# Designing a minibinder for anaerobic ribonucleoside-triphosphate reductase-activating protein

The target is the anaerobic ribonucleoside-triphosphate reductase-activating protein from Clostridia.

Target sequence: MRFSKIKDNDIANGLGITMSFWTQGCPHHCKGCFNKETWNFEDGEEFTQEDLKYIIENINKNNIKRDLSILGGEPLCPQNVEGVITLCKEFKRHYPEKLIYLWTGYTIENFDDIQKEILNYIDILIDGKFEEDRKNLSIKLRGSSNQRVIDVKKYLEDDAVILYKLS

Starting binder: SREEEIRNFTLLSLIRMVKLVKKGKIAKARKLARKFLTPKYREYHELRDIARFFVTFPDSELRALVPYA

Computed backbone of the complex, before any changes:
């Protein structure tokens, strides 16, 4: 798996302060994408055990109670999904009380078996492709109004899409 | 290193802005954020993202950061 960047103090991609992990590579190439630099699978850096250690050891740096955000290119594409599962699983092993947010251009109804495994480790799923004709930067956590903010725990419990309460 | 200096300054600046919000001094937090959007800080990409948030979002969104810092 390759990644574009890690932001230590992301306040735009979560309901508070997160460390955000930006995957590299995207097969969707949505019109008007905000993150075109993340499209090329050959760019970015290799994700290593040292990067995983960095995330685990620095999530609480300077007494800031960060959650984890996963976005960038496409976290759930074939090139990225296993590495993202490894990251989320290890993060939850250390910090079961912290939230993990994940953005994907796929929709939860169409997840394959490997993609479904991520649902065991994340809390909030933002699914759906960015659609330029539905662009709305005033809605929380989304770039376009077709995208959903899904409560993953409730989805697993109820076998139904239940939207996360944003207050 | 230069990267470490930028990361440390970014972190300290975020803490300063959130502390101002905690004290009810939101206008001062926004004034500090606008300073970070000047050309002097062009290399501080994460800090500039934080600063744009502090300048553009409602008071309620800034207050939502307080429990995290």

All structures and shifts in binding are computed predictions, unconfirmed by measurement.

## Round 1

Problem: The starting binder is the first parent, meaning the best design so far. What follows from changing its arginine 7 to isoleucine and glutamate 46 to threonine?

Solution: Predicted binding is far weaker, so the parent stays. In the parent, Arg7 forms a salt bridge with target Asp8, and Glu46 hydrogen-bonds to target Asn9. The variant cannot be placed reliably, and either loss could be responsible.

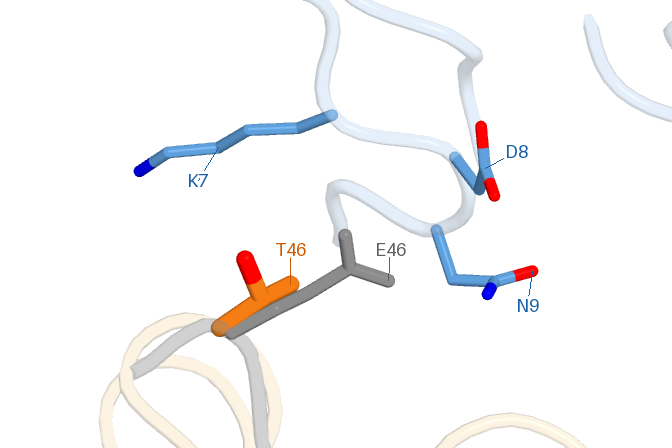
Glutamate 46 to threonine, laid onto the parent's pose, with the old side chain gray, the new one orange, and target Lys7, Asp8 and Asn9 blue. These views use one predicted model apiece and draw its polar contacts as dashes; the text counts only contacts that most of the models share.

## Round 2

Problem: How does the binder respond to proline 67 to aspartate, in helix 4?

Solution: It is predicted to bind worse, and the change is dropped. Pro67 only grazes target Lys65, and the variant's placement is uncertain, so the contacts do not explain the decline.

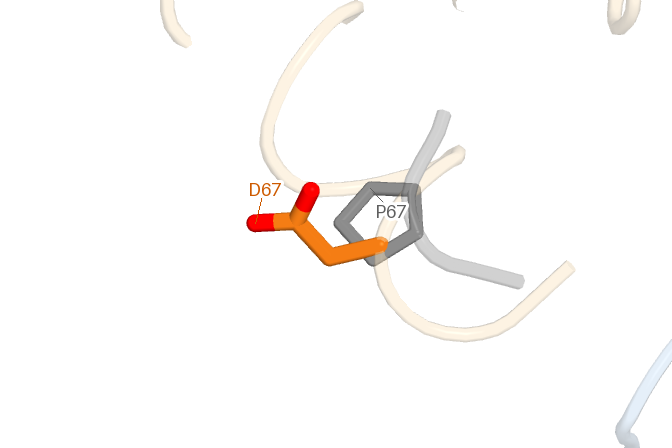
Proline 67 to aspartate, with no target residue near enough to draw.

## Round 3

Problem: What about phenylalanine 54 to glutamine together with tyrosine 68 to glutamine?

Solution: Predicted affinity falls sharply, and neither is kept. The parent's Phe54 rests on target Ile11, while its Tyr68 covers target Gly16 and Ile17 and makes a backbone hydrogen bond with target Lys65. No dependable complex emerges. Polar glutamine probably replaces these rings poorly on a nonpolar surface, though the changes cannot be judged separately.

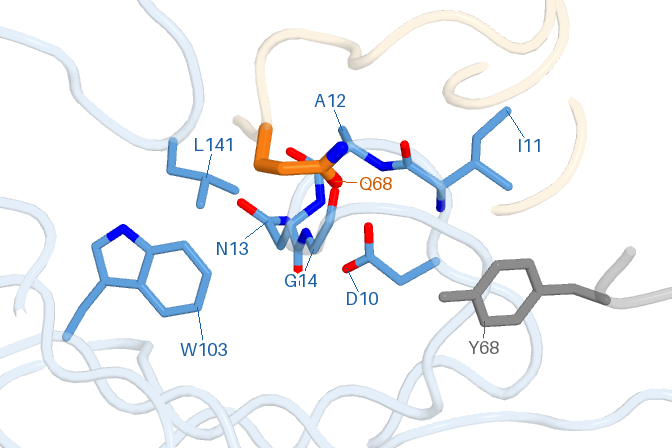
Tyrosine 68 to glutamine, overlaid on the parent's pose, with target residues including Ile11, Ala12 and Trp103.

## Round 4

Problem: What does phenylalanine 53 to glycine do in helix 3?

Solution: Predicted binding is far stronger, and this variant becomes the parent. Phe53 lay against target Ile11, which glycine hardly reaches. Binder Phe57 now settles on target Ile11 and Ala12, and binder Leu65 reaches target Ile17. Binder Ile50 leaves target Ile11, and binder Glu61 loses its salt bridge to target Lys140. The bulky ring may have prevented a better fit by its neighbours.

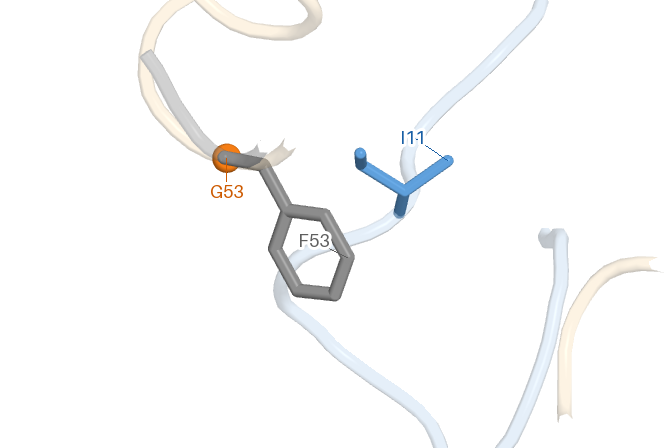
Phenylalanine 53 to glycine, beside target Ile11.

## Round 5

Problem: How does leucine 65 to threonine fare?

Solution: The variant is predicted to bind much worse and is discarded. Leu65 spans target Ile11, Gly16 and Ile17. Threonine is shorter and partly polar, so it probably covers this patch poorly, although its own contacts cannot be assigned.

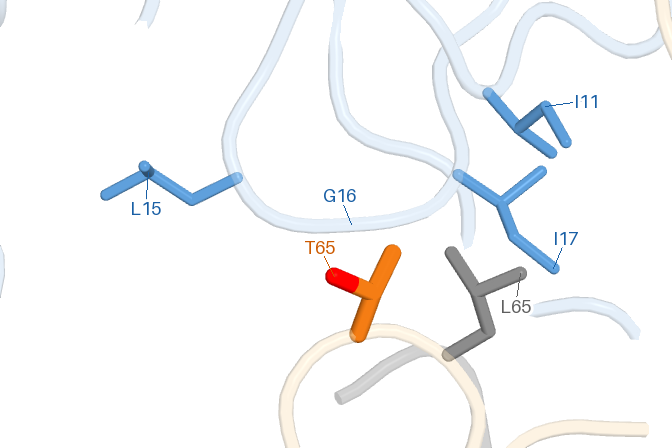
Leucine 65 to threonine on the parent's pose, with target Ile11, Leu15, Gly16 and Ile17.

## Round 6

Problem: What happens with glutamate 46 to leucine plus aspartate 49 to glutamine?

Solution: Predicted affinity drops steeply, and the parent stands. Its Glu46 hydrogen-bonds to the target backbone at Asp8 and Asn9 and to the Asn9 side chain, while its Asp49 pairs with target Lys7. Leucine cannot make those hydrogen bonds, and glutamine lacks the charge for a salt bridge. Either could explain why no convincing binding arrangement appears.

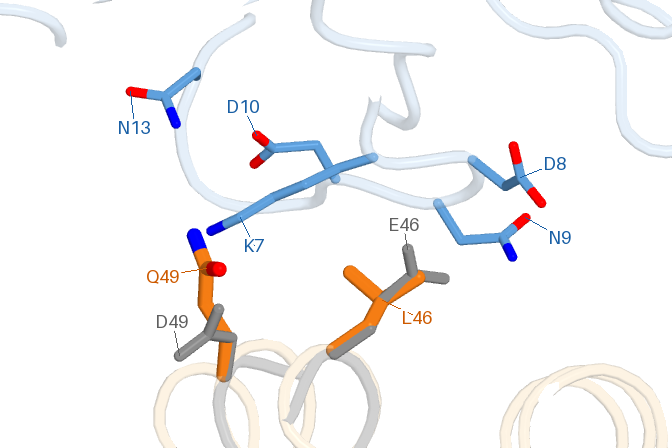
Glutamate 46 to leucine and aspartate 49 to glutamine on the parent's pose, near target Lys7, Asp8 and Asn9.

## Round 7

Problem: What comes of glutamate 46 to lysine with phenylalanine 57 to aspartate?

Solution: Predicted binding is much weaker, and both are dropped. Lysine cannot accept hydrogen bonds as Glu46 does, and aspartate puts a charge where the binder's loop residue Phe57 covered target Ile11 and Ala12. Both are plausible costs, but there is no trustworthy complex to inspect.

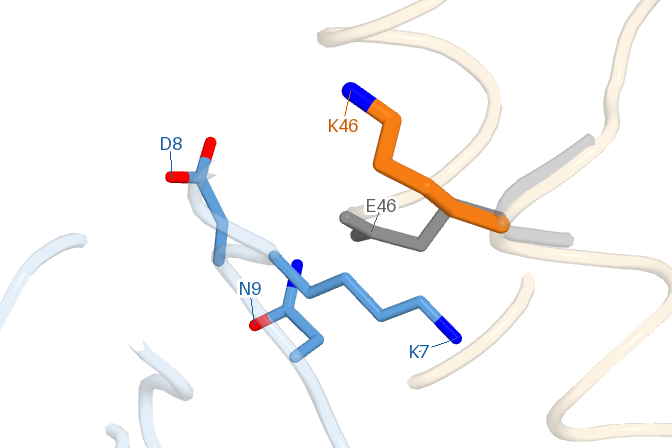
Glutamate 46 to lysine on the parent's pose, beside target Lys7, Asp8 and Asn9.

## Round 8

Problem: What is the effect of tyrosine 68 to glutamate alone?

Solution: Predicted affinity falls a long way, leaving the parent in place. The variant's position on the target is unresolved. Glutamate could in principle keep the backbone hydrogen bond to target Lys65, which suggests that the ring's contact with target Gly16 and Ile17 matters, or that a negative charge is unwelcome here.

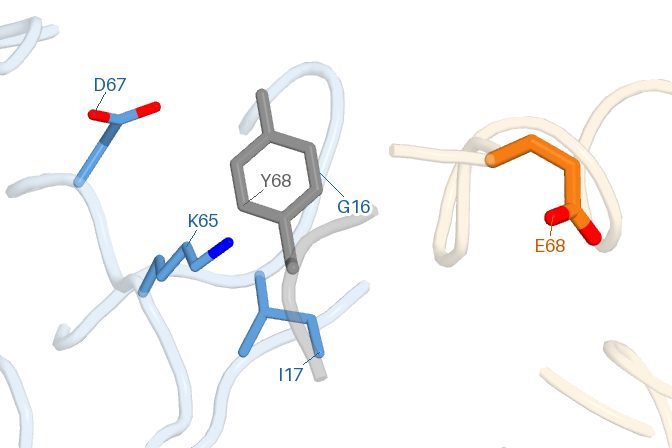
Tyrosine 68 to glutamate on the parent's pose, with target Gly16, Ile17, Lys65 and Asp67.

## Round 9

Problem: How does glutamate 46 to lysine fare alongside glutamate 61 to leucine?

Solution: The pair is predicted to bind far worse and is set aside. The parent's Glu61 lies against target Lys140, and its Glu46 bonds to target Asp8 and Asn9. The variant has no clear docking position. Lys46 is a suspect shared with round 7, but neither round isolates it.

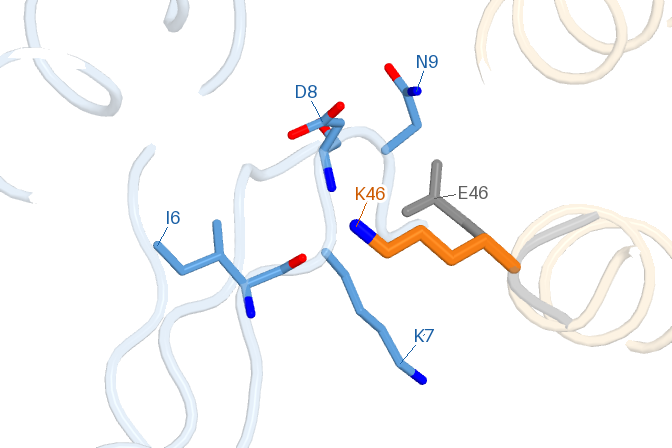
Glutamate 46 to lysine on the parent's pose, with target Ile6 through Asn9.

## Round 10

Problem: What does isoleucine 15 to tyrosine do in helix 1?

Solution: Predicted binding weakens greatly, so isoleucine stays. Ile15 only brushes target Ile64, and tyrosine finds no lasting contact. Binder Leu11 also loses target Ile64, while binder Glu46 comes close to the like charge of target Asp8. The larger ring may disturb how the helix sits.

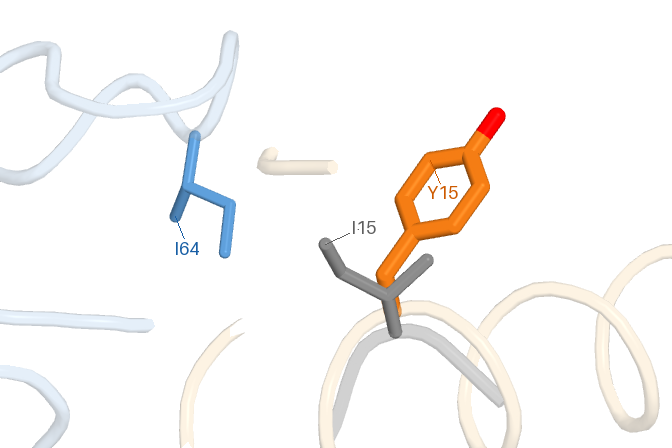
Isoleucine 15 to tyrosine, near target Ile64.

## Round 11

Problem: What follows from leucine 11 to glutamine and alanine 69 to valine?

Solution: Predicted affinity rises, and both enter the new parent. Leu11 leaned on target Asn62 and Ile64. Glutamine gives up Ile64 but stays against Asn62 and hydrogen-bonds to it. Binder Val69, like the alanine, only skims the target, and binder Tyr68 gains packing against target Lys65. The hydrogen bond is a plausible cause, though valine may contribute.

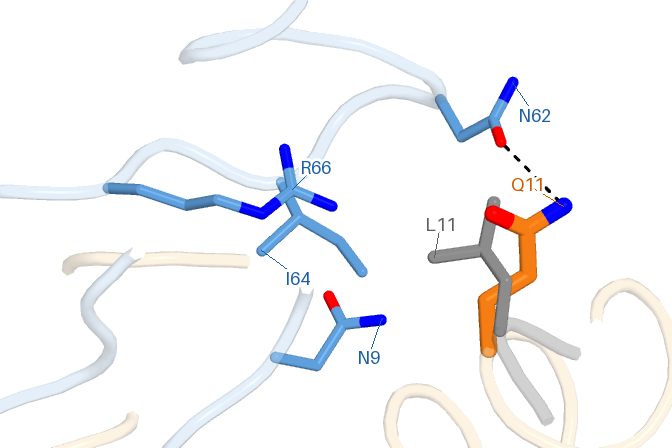
Leucine 11 to glutamine, among target Asn9, Asn62, Ile64 and Arg66.

## Round 12

Problem: What does the charge reversal of glutamate 61 to arginine bring?

Solution: Predicted binding is essentially unchanged, and the parent keeps glutamate. Contact with target Lys140 gives way to a hydrogen bond with the backbone of target Ala12, while binder Arg7 nears the similarly charged target Lys61. These effects may cancel, or the position may matter little.

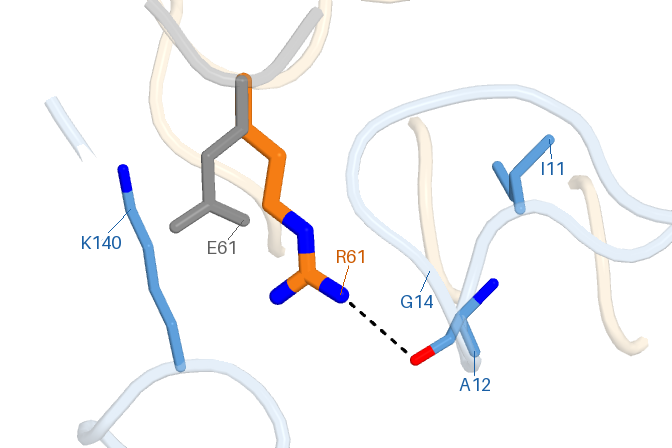
Glutamate 61 to arginine, with target Ile11, Ala12, Gly14 and Lys140.

## Round 13

Problem: What about glutamine 11 to serine combined with tyrosine 68 to glutamate?

Solution: This variant is predicted to bind much worse and is not kept. Ser11 retains a hydrogen bond to target Asn62 and also bonds to target Asn9. Glu68, however, merely grazes target Lys65, losing the tyrosine's packing and its hydrogen bonds to target Lys65 and Asp67. Binder Leu65 also slips off target Ile17. Given round 8, Glu68 is the likelier cause.

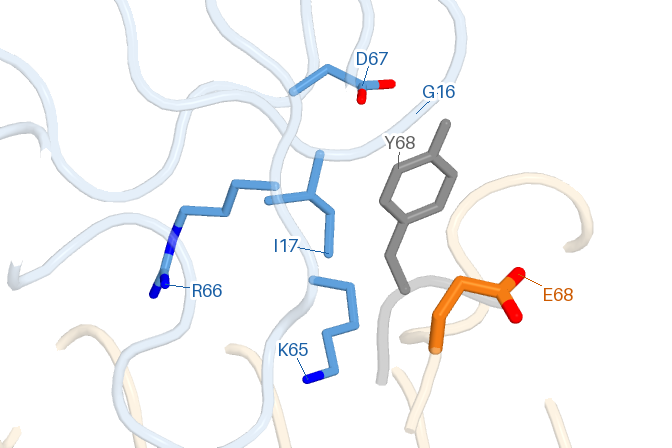
Tyrosine 68 to glutamate, near target Gly16, Ile17, Lys65 and Asp67.

## Round 14

Problem: How does the binder respond to leucine 14 to alanine?

Solution: Predicted affinity falls sharply, so leucine remains. Leu14 presses against target Asn9, whereas alanine makes no consistent contact. Binder Glu46 gains a hydrogen bond to the backbone of target Asn9 but approaches the negative charge of target Asp8. A methyl group seems too small to fill the leucine's space.

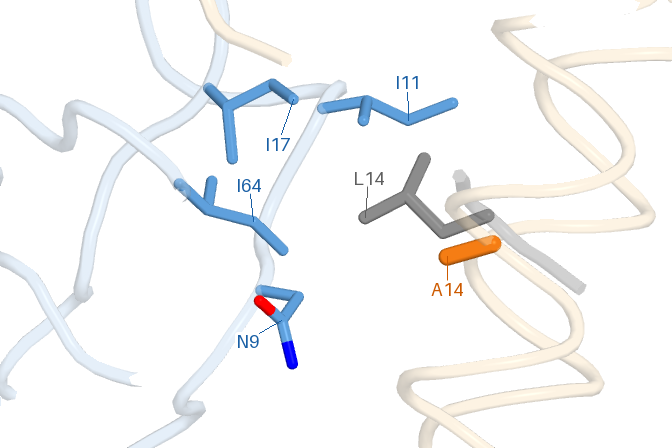
Leucine 14 to alanine, with target Asn9, Ile11, Ile17 and Ile64.

## Round 15

Problem: What happens with isoleucine 15 to leucine and glutamate 46 to histidine?

Solution: Predicted binding is far weaker, and the parent holds. Its Ile15 now sits against target Ile64, and its Glu46 bonds to target Asp8 and Asn9. The variant yields no reliable complex. Histidine may be a poor substitute for the carboxylate, but leucine's different branching could also matter.

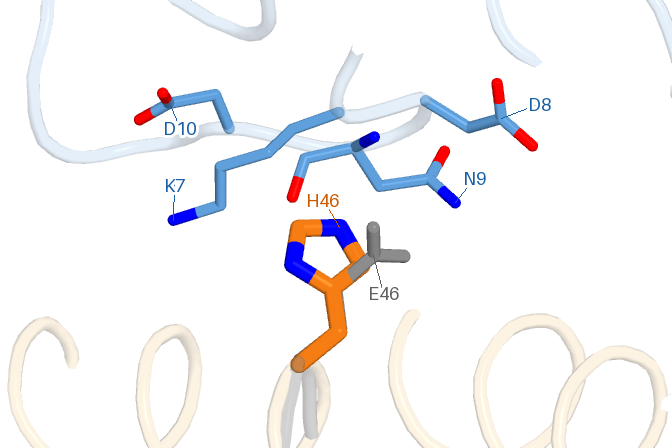
Glutamate 46 to histidine on the parent's pose, with target Lys7 through Asp10.

## Round 16

Problem: What results from aspartate 49 to histidine with leucine 65 to valine?

Solution: Predicted affinity is much lower, and both are discarded. With the variant's placement in doubt, only the old contacts offer clues. Histidine presumably forfeits the salt bridge to target Lys7, and valine, though nonpolar, may be too short to span target Ile11, Gly16 and Ile17.

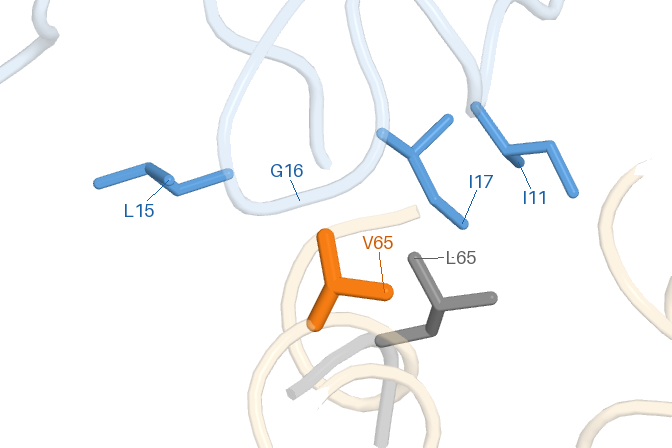
Leucine 65 to valine on the parent's pose, with target Ile11, Leu15, Gly16 and Ile17.

## Round 17

Problem: How do glutamine 11 to aspartate and proline 67 to serine fare together?

Solution: The variant is predicted to bind better and becomes the parent. Where Gln11 engaged only target Asn62, Asp11 forms salt bridges with target Lys61 and Arg66, hydrogen-bonds to target Asn9 and Asn62, and touches target Ile64. Binder Asn8 also bonds to target Asn62.

In exchange, binder Asp11 and Glu46 sit near the negative target Asp8, and binder Tyr68 loses its packing on target Lys65 and its bond to target Asp67. Ser67, like the proline, scarcely meets the target, so the aspartate's network is the likelier source of the gain, though it is not tested alone.

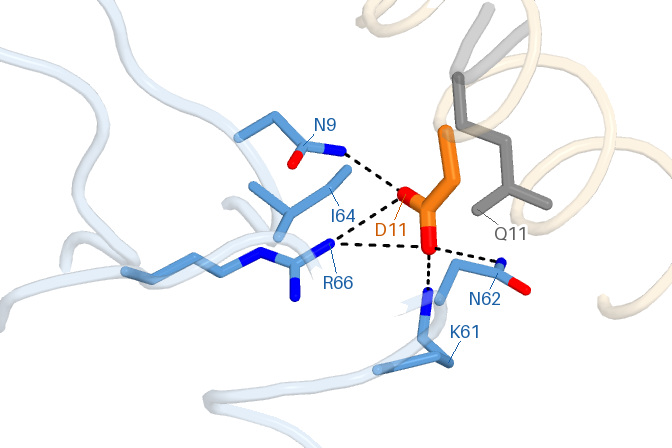
Glutamine 11 to aspartate, among target Asn9, Lys61, Asn62, Ile64 and Arg66.

## Round 18

Problem: What does arginine 7 to tryptophan do?

Solution: Predicted binding is weaker, so arginine stays. Arg7 only brushes target Asp8, Tyr54 and Lys61, whereas tryptophan lies against Asp8 and Lys61. Elsewhere, binder Leu65 and Tyr68 lose target Ile17, although binder Val69 picks it up and Tyr68 gains target Leu15. A large ring against charged residues may not repay that rearrangement.

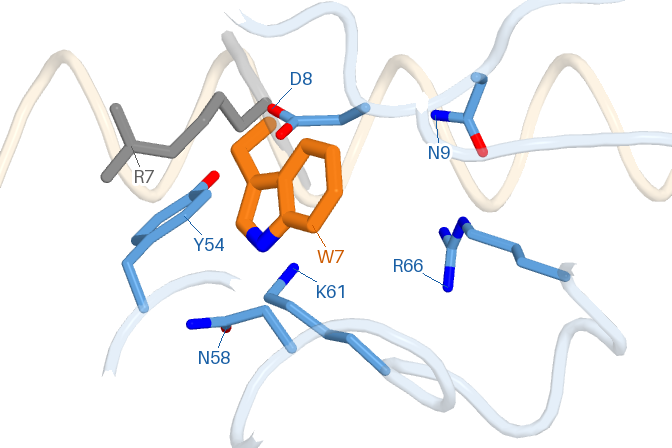
Arginine 7 to tryptophan, near target Asp8, Tyr54 and Lys61.

## Round 19

Problem: What is the effect of aspartate 11 to tyrosine?

Solution: Predicted affinity falls steeply, and aspartate is retained. Tyrosine keeps only packing against target Asn62, without the aspartate's salt bridges or hydrogen bonds. Binder Asn8, Phe57 and Tyr68 also lose contacts with target Asn62, Ala12 and Ile17, respectively. This polar site appears to suit a compact acid far better than a ring.

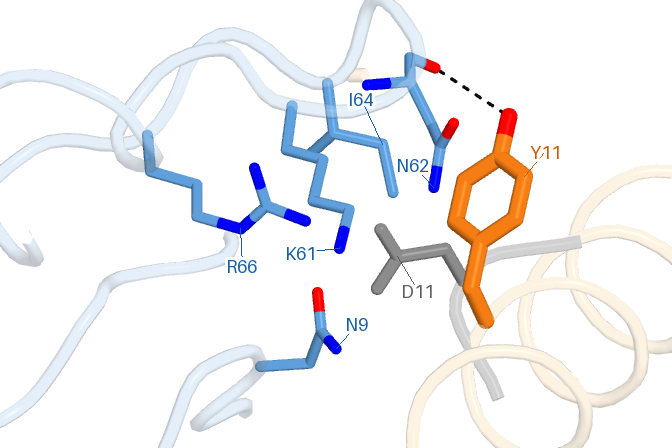
Aspartate 11 to tyrosine, among target Asn9, Lys61, Asn62, Ile64 and Arg66.

## What the target wants from a binder

The best design comes from round 17 and is predicted to bind far better than the start. It carries leucine 11 to aspartate, phenylalanine 53 to glycine, proline 67 to serine and alanine 69 to valine.

Final sequence: SREEEIRNFTDLSLIRMVKLVKKGKIAKARKLARKFLTPKYREYHELRDIARGFVTFPDSELRALVSYV

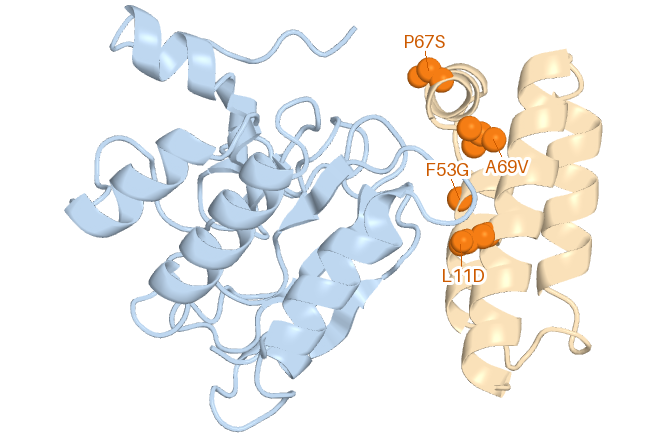
The whole final complex, with the target pale blue, the binder pale orange and side chains that differ from the start as orange spheres.

The predictions favor nonpolar cover for target Ile11, Ala12, Gly16 and Ile17, supplied by binder Phe54, Phe57, Leu65 and Tyr68, with glycine at 53 apparently leaving them room. On helix 1, they favor Leu14 against target Asn9 and Ile17, and Ile15 against target Ile64.

For the polar part of the site, they favor acids on the binder: Asp11 for target Lys61, Asn62 and Arg66, Glu46 for target Asn9 and the adjoining backbone, and Asp49 for target Lys7. The case for Glu46 and Asp49 rests on paired changes only.

The predictions argue against aromatic bulk at binder positions 7, 11, 15 and 53, and against alanine at 14, threonine at 65, aspartate at 67 and glutamate at 68.